# Minibinder mutations against an Immunity protein 52 domain-containing protein

The target is an Immunity protein 52 domain-containing protein from Burkholderiaceae.

Target sequence: MRPVNVMLSCIEPYENGWLAKSTPDGNGRYSGYVYIDGKNSIEMVGVLHVGPWLTESRTWWPGVYELQLLKELPTTVKQLISKLDLPAPLYLFMNLVDVSGTAIVTESDDGIERPFPIPTDSGTINFTPVLLDKLTYHESVVNALNKIRRVIGLKSSRPFYL

Starting binder: MRVVERIAARGASEENIEALRSLLESVRDILRRVREHEIDEGPPVLVLHILRGLTPEIAQEVYREIARSS

Predicted complex (target, then binder):
Amino acid sequence: MRPVNVMLSCIEPYENGWLAKSTPDGNGRYSGYVYIDGKNSIEMVGVLHVGPWLTESRTWWPGVYELQLLKELPTTVKQLISKLDLPAPLYLFMNLVDVSGTAIVTESDDGIERPFPIPTDSGTINFTPVLLDKLTYHESVVNALNKIRRVIGLKSSRPFYL
Amino acid sequence: MRVVERIAARGASEENIEALRSLLESVRDILRRVREHEIDEGPPVLVLHILRGLTPEIAQEVYREIARSS
Repeated sequence: MRPVNVMLSCIEPYENGWLAKSTPDGNGRYSGYVYIDGKNSIEMVGVLHVGPWLTESRTWWPGVYELQLLKELPTTVKQLISKLDLPAPLYLFMNLVDVSGTAIVTESDDGIERPFPIPTDSGTINFTPVLLDKLTYHESVVNALNKIRRVIGLKSSRPFYL
Repeated sequence: MRVVERIAARGASEENIEALRSLLESVRDILRRVREHEIDEGPPVLVLHILRGLTPEIAQEVYREIARSS
């Protein structure tokens, strides 16, 4: 499992490794992929689900992806480490790309979910790398993802009530 | 690429150097890669990379370079 909707059901050779695309929708379109370079790296990409909510036309829910990163990604990574025989240490790099013009939905400081526009000069959000270590992973991801709230001006991290 | 040169000077393996170049190129060109893989929705996207063989110091240097070039 992974933080994006990508199933490993369509694995195929690609370049110097393996490519798996998400399950196609009713129009034959994909929403993400996993590329595995059998030498050194794994790349996972997922399209954010963006839609209208309240006063904003292009909103998305960071909590959905934060939960996937905390609860689902560890299982997927453990399986990949085992299959690929990847030695520790491993680092996770996370980036949100082309998020300008969208708004996130999260709890404000008063506890009410509201849409918050992402500033136009924040088209990419880069997160602090996370060591893939069983003891520290959860706290490291929570601390890294706190940047999403800081970008929209909230005082504290509120990753999906964890 | 200055961060790759510093890492090479520390005696990093050629595999790690190649992986670092690939990661930096991917982040820079991810929208092209998304189109190349026929992903319907297009941006915005969440991009994850998992790399082996990095020290904490090198991982931070890579992060700073990604941020600088974004």

All structures and binding effects described here are computed predictions, not measurements.

## The loop after helix 2 and the C-terminal end

In the starting binder, Ile39 lies against the target's Tyr30, Ser31, Gly32, Tyr33 and Val47, while Ser70 touches target Thr124 and hydrogen-bonds to Asn126. What does I39V/S70N do?

Predicted binding is improved. Of the old target partners, the valine keeps Tyr30 and Gly32 and the asparagine keeps Thr124. Binder Glu38 and Pro44 gain contacts with target Tyr30 and Thr102, so the loop may settle better, though neither mutation can be credited alone. This variant becomes the template, the best design so far, which each trial builds on until another replaces it.

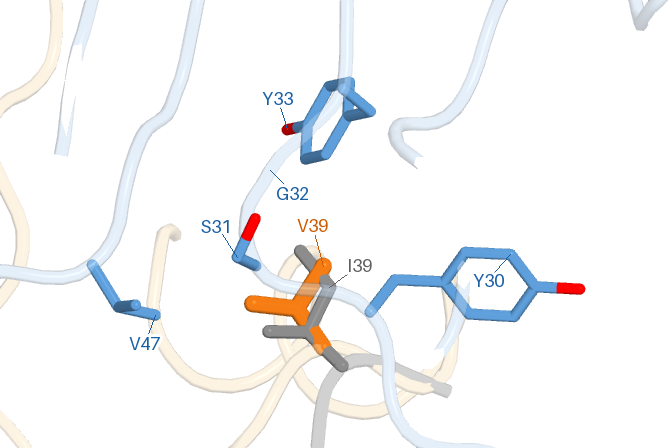
I39V beside target Tyr30, Gly32 and Tyr33, with the old side chain gray, the new one orange and target residues blue. Here and below, any dashes link polar atoms that lie close in one sampled model; the text goes by what most predictions agree on, which may be fewer bonds.

Binder Pro43 rests on target Val47, Pro44 on target Leu48, Val50, Val99 and Thr102, and Arg52 on target Pro87. How does P43L/P44Y/R52M fare?

Predicted binding is greatly reduced. The variant cannot be placed reliably on the target, so its contacts are unknown. The rigid prolines may shape the entry into the binder's strand, but R52M could also contribute.

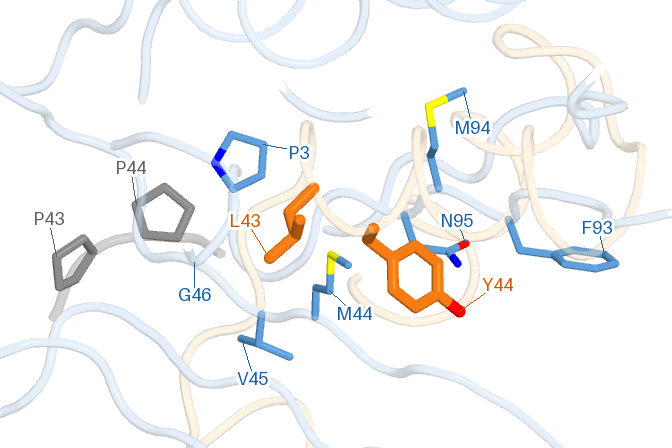
P43L and P44Y, laid onto the template's pose, with target Met44, Val45, Gly46 and Asn95.

What follows from Y63W, where the binder's tyrosine in helix 3 lies along target Asn126, Phe127, Thr128 and Pro129?

This mutation reduces predicted binding. Tryptophan keeps those contacts and adds a hydrogen bond to the backbone of target Phe127, but binder Arg33, His37 and Glu38 lose hydrogen bonds. The larger ring may shift the binder, trading a local gain for distant losses.

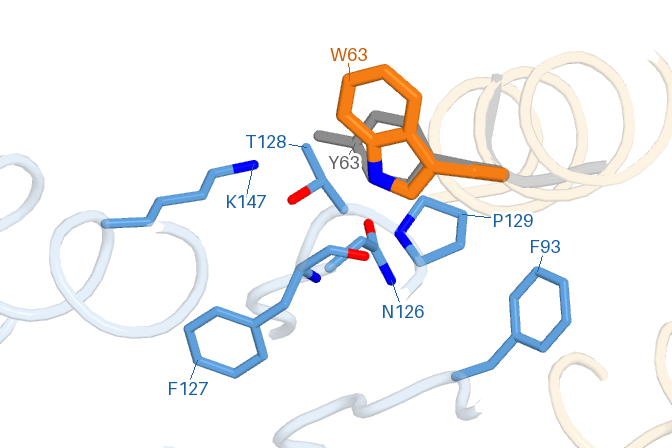
Y63W beside target Asn126, Phe127, Thr128 and Pro129.

## Helix 2, the strand and their neighbours

Binder Val34, in helix 2, only grazes target Val45. What is the effect of V34L?

Predicted binding is essentially unchanged. Leucine merely brushes target Val45 and Val47, so its extra carbon probably buries little more surface.

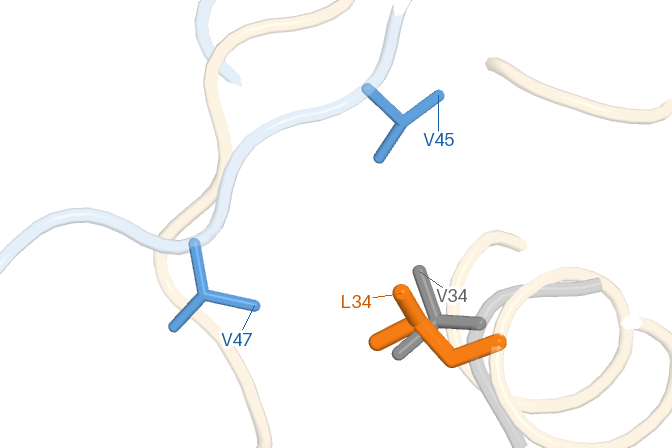
V34L near target Val45 and Val47.

At the end of the binder's strand, Leu51 touches target Ser41 and makes a backbone hydrogen bond with Tyr91. How does L51V compare?

It improves predicted binding and joins the template. Valine keeps the backbone bond and exchanges target Ser41 for Phe93. A β-branched residue suits a strand, and an aromatic ring is a better partner for a nonpolar side chain than serine; either could explain the gain.

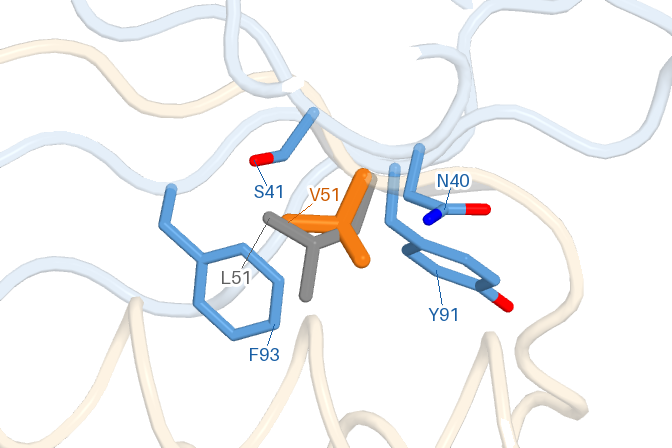
L51V among target Asn40, Ser41, Tyr91 and Phe93.

Binder Glu38 forms a salt bridge with target Lys21 and leans on Tyr30, while Val51 now meets target Tyr91 and Phe93. What happens with E38R/V51W?

The result is a large reduction in predicted binding. Both positions keep their backbone bonds, but arginine loses the salt bridge and the packing, and tryptophan touches target Ser41 instead of Phe93. Positive charge near a lysine and excess bulk at the strand's end are both plausible causes.

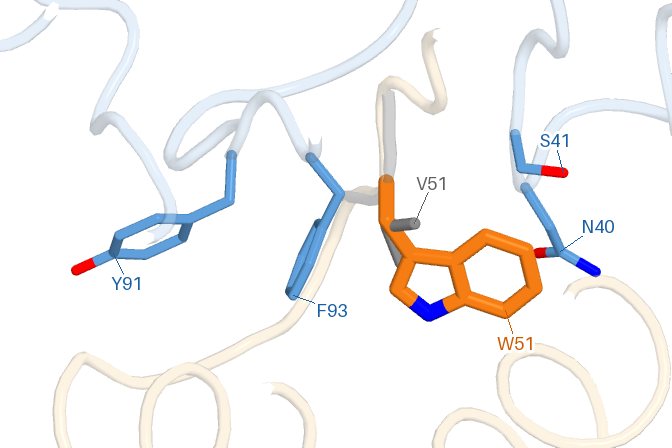
V51W among target Asn40, Ser41, Tyr91 and Phe93.

Binder His49 hydrogen-bonds to target Glu43, and Leu54 sits against target Tyr91 and Phe93. Where does H49F/L54Y lead?

Predicted binding is sharply reduced. Phenylalanine touches target Glu43 and Phe93 but cannot make the side-chain hydrogen bond, and binder Ser26 also loses its bond to that glutamate. Tyrosine keeps the leucine's partners. Depriving a carboxylate of polar partners seems the likelier cost, although the trial does not separate the mutations.

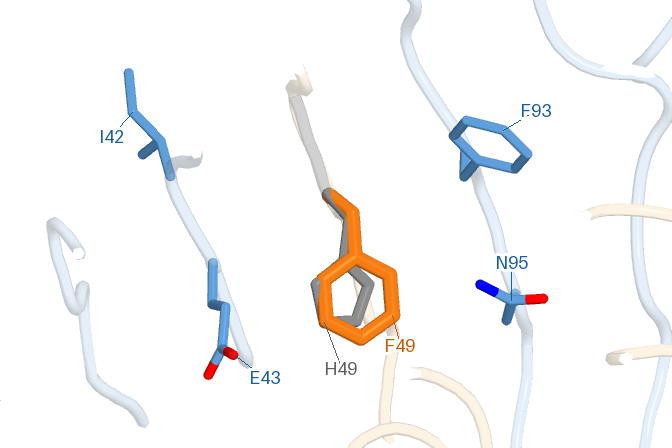
H49F beside target Glu43, Phe93 and Asn95.

Binder Leu46 touches target Pro3 and Leu96 and pairs with the backbone of Gly46, while Pro56, in helix 3, just reaches target Tyr91. What comes of L46I/P56R?

Predicted binding stays about the same. Isoleucine retains the backbone bond and contacts target Gly46, Leu48 and Leu96, while arginine remains at the margin of target Tyr91. The mutations could each be neutral, or they could cancel.

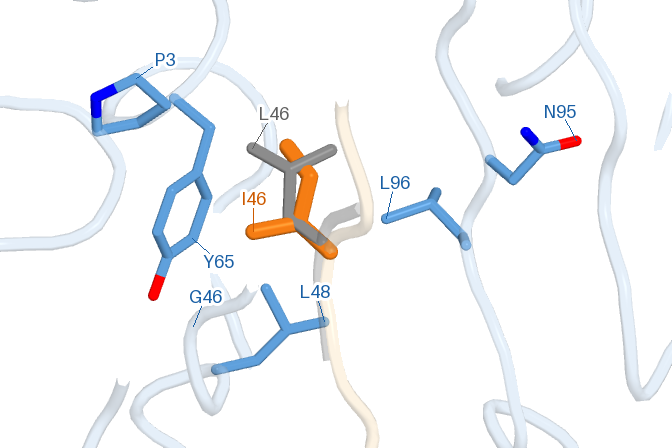
L46I among target Pro3, Gly46, Leu48 and Leu96.

What does P56R do alone, replacing the same proline at the edge of target Tyr91?

Here predicted binding is reduced. Arginine gains no firm contact, and binder Gly42 loses its hydrogen bond to target Arg58. Proline may help start helix 3, and the comparison suggests that L46I offsets its loss in the previous trial.

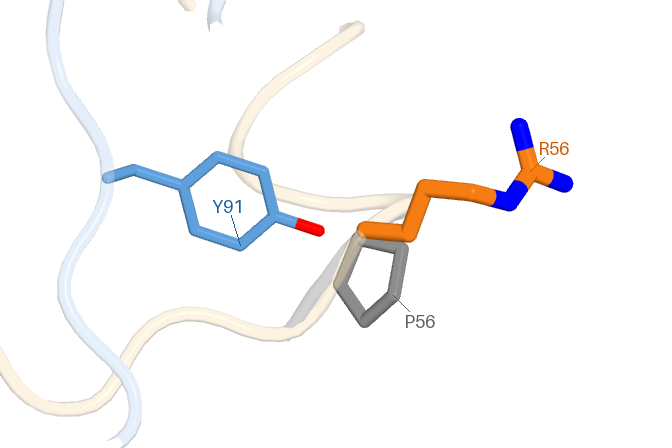
P56R near target Tyr91.

Binder Leu20 has no lasting contact with the target, Leu31 touches target Val97, and Asn70 touches target Thr124. How does L20A/L31D/N70S turn out?

Predicted binding is improved, and all three mutations enter the template. The restored serine regains its hydrogen bond to target Asn126, and binder Glu18 gains a salt bridge with target Lys39. Alanine stays out of contact, while aspartate sits near the like-charged target Asp98. The new polar bonds may outweigh that repulsion, but no single mutation can claim the gain.

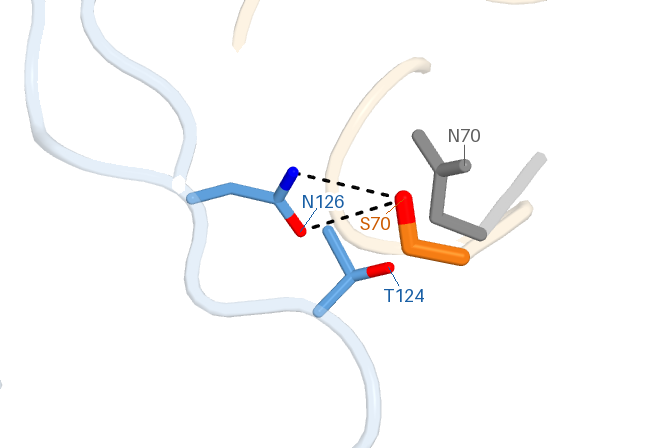
N70S beside target Thr124 and Asn126.

## The loops flanking the strand

Binder Glu41 makes only glancing contact with target Arg29, and Arg52 lies against target Pro87. What is expected of E41D/R52I?

The pair greatly reduces predicted binding. Yet aspartate forms a salt bridge with target Arg29, and isoleucine contacts target Asn40, Pro87 and Leu90, with a backbone bond to that asparagine. These gains do not explain the result. Losses elsewhere may matter more, including the links from binder Glu38 and Gly42 to target Lys21 and Arg58.

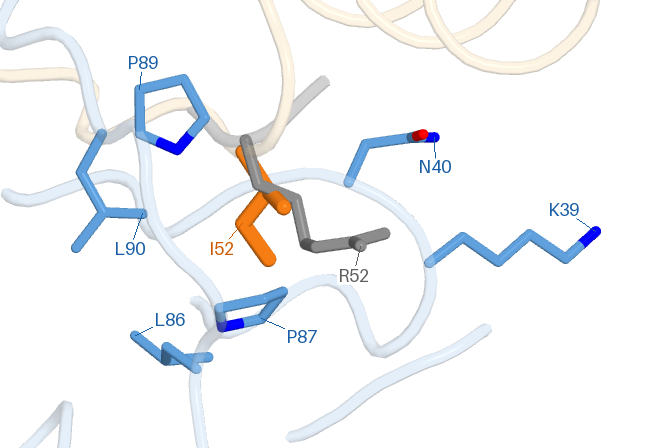
R52I among target Asn40, Pro87 and Leu90.

How does the template respond to P43G, which removes a proline ring resting on target Val47?

There is no clear change in predicted binding. Glycine only skims the target, while binder Pro44 gains a contact with target Trp60. Proline therefore seems dispensable at position 43, and its removal alone is unlikely to explain the P43L/P44Y/R52M result.

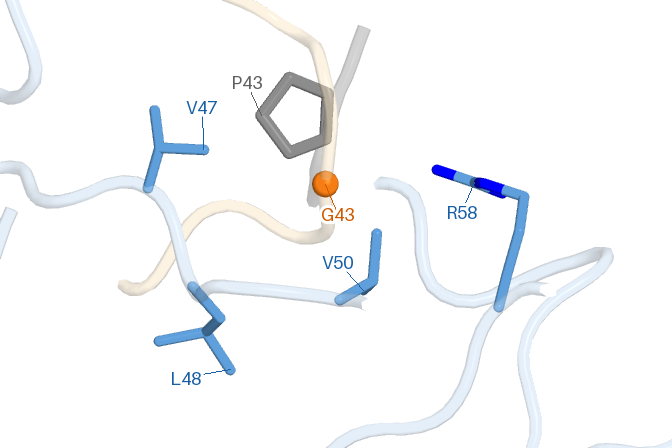
P43G near target Val47, Leu48, Val50 and Arg58.

With binder Val34 grazing target Val45 and Arg52 against target Pro87, what does V34F/R52I bring?

Predicted binding is strongly reduced. Phenylalanine settles against target Val45 and isoleucine again reaches target Asn40, Pro87 and Leu90, but binder Ile30 and His37 lose their links to target Val97 and Lys21. Every trial replacing Arg52 has fared much worse, which implicates that position, although it is never mutated alone.

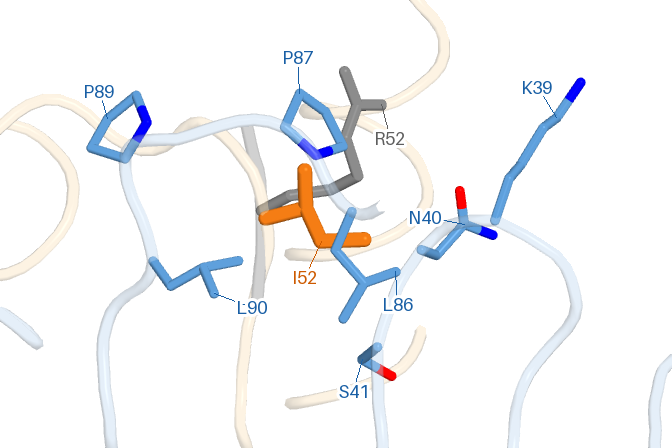
R52I with target Lys39, Asn40, Ser41, Pro87 and Leu90.

Binder Thr55, just before helix 3, scarcely meets target Tyr91. What does T55R change?

Predicted binding is reduced by a wide margin. Arginine finds no stable partner, so local contacts offer little explanation. Threonine often caps the start of a helix, and losing such a cap might disturb the fold, consistent with the rearranged contacts along helix 2.

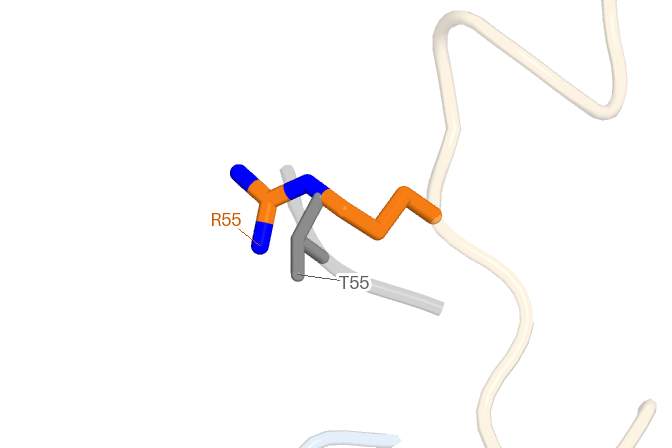
T55R, with no target residue close enough to be drawn.

## Contacts along the helices and beside them

Binder Val34 lightly touches target Val45, Val39 lies on target Tyr30 and Tyr33, and Arg68 has no regular target partner. How does V34L/V39I/R68A perform?

It leaves predicted binding about unchanged. Leucine and isoleucine both contact target Val45, isoleucine also adds Gly32, and alanine stays clear. Losses such as binder Glu38's salt bridge may balance the added packing. Position 39 appears to accept either valine or isoleucine.

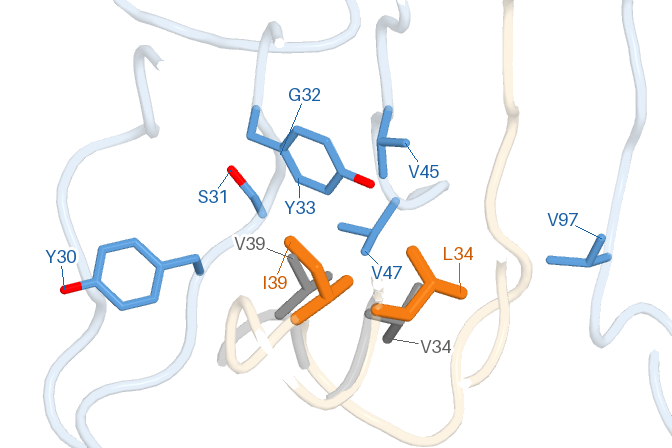
V39I and V34L near target Tyr30, Gly32, Tyr33 and Val45.

Binder Arg33 lies against target Glu43 and forms a salt bridge with it. What is the consequence of R33V?

Predicted binding is much reduced. Valine touches target Tyr33 but cannot pair with the glutamate. Although binder Ser26 regains its hydrogen bond to target Glu43, a neutral hydroxyl apparently cannot stand in for the positive charge.

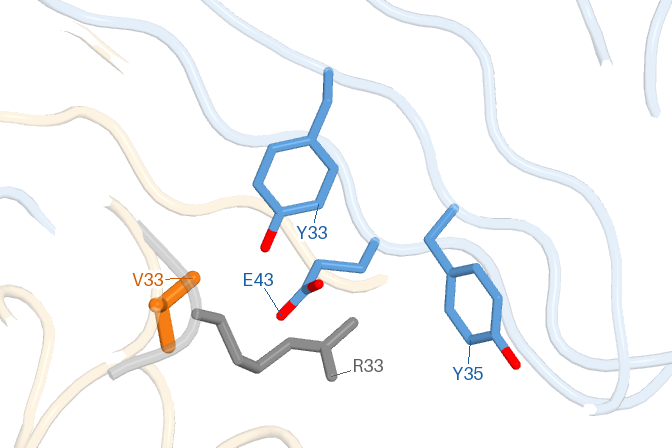
R33V beside target Tyr33, Tyr35 and Glu43.

Binder Ile50 contacts target Ile42 and Leu132, Ile66 contacts target Phe93 and Asn126, and Ser70 touches target Thr124 and bonds to Asn126. What results from I50L/I66H/S70H?

A large reduction in predicted binding follows. Leucine adds target Val77 and Leu90 to its contacts, and His70 preserves the serine's interactions, but His66 only brushes the target. Weaker nonpolar packing against target Phe93 is a reasonable suspect, though the other mutations are not cleared.

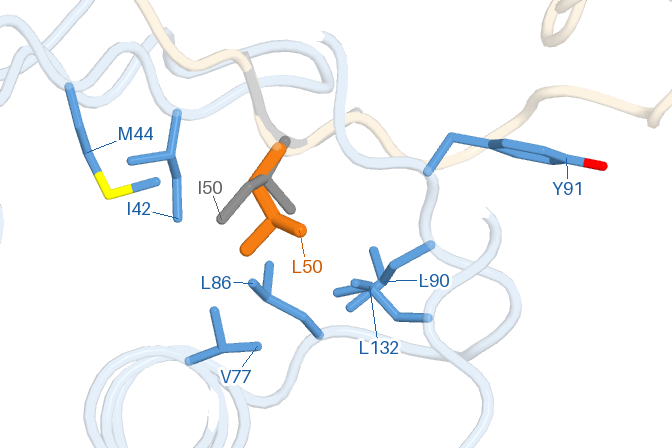
I50L among target Ile42, Val77, Leu90 and Leu132.

Binder Gln60 sits at the fringe of target Thr128 and Pro129. What difference does Q60W make?

Predicted binding is effectively unchanged. Tryptophan rests on both residues, but binder Ile66 loses contact with target Phe93, so gain and loss may cancel.

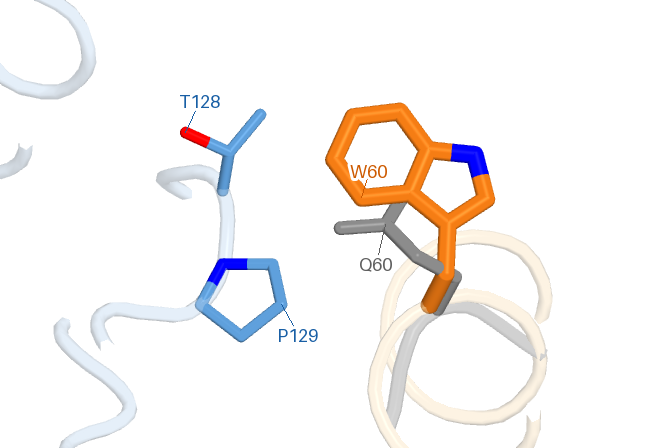
Q60W beside target Thr128 and Pro129.

## The interface as a whole

The best design is the template left by L20A/L31D/N70S. It differs from the start by L20A/L31D/I39V/L51V, and its predicted binding is greatly improved over that design, with a confidently modelled interface.

Final binder: MRVVERIAARGASEENIEAARSLLESVRDIDRRVREHEVDEGPPVLVLHIVRGLTPEIAQEVYREIARSS

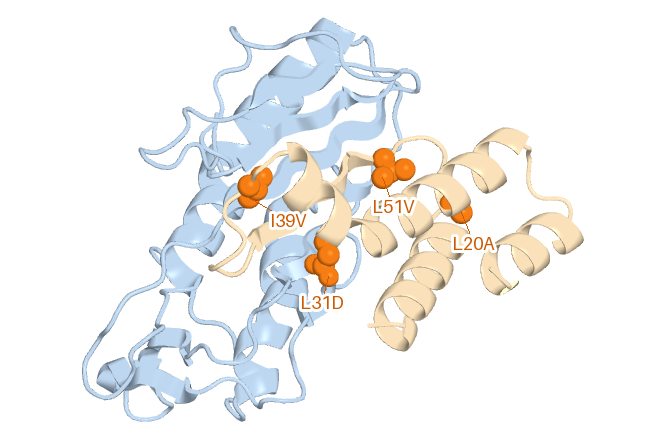
The final complex, with the target pale blue, the binder pale orange and side chains that differ from the start as orange spheres.

The predictions favor a binder whose strand, residues 45 to 51, pairs through its backbone with target segments Ile42 to Gly46 and Tyr91 to Val97. Nonpolar side chains at binder positions 46, 48 and 50 meet hydrophobic target surfaces, and compact valine is preferred at 51. Target Glu43 appears to want charged and hydrogen-bonding partners, supplied by binder Arg33 and His49. Target Phe93 is covered by the binder's aliphatic Leu23, Leu54, Val62 and Ile66.

Around this core, the predictions favor keeping binder Thr55, Pro56 and Tyr63 and, less certainly, Glu38, Pro44 and Arg52. They tolerate leucine at 34, glycine at 43 and tryptophan at 60. They disfavor stripping target Glu43 of its polar partners, placing arginine at the start of helix 3, and putting tryptophan at 63 or possibly 51, where added bulk comes with lost contacts elsewhere.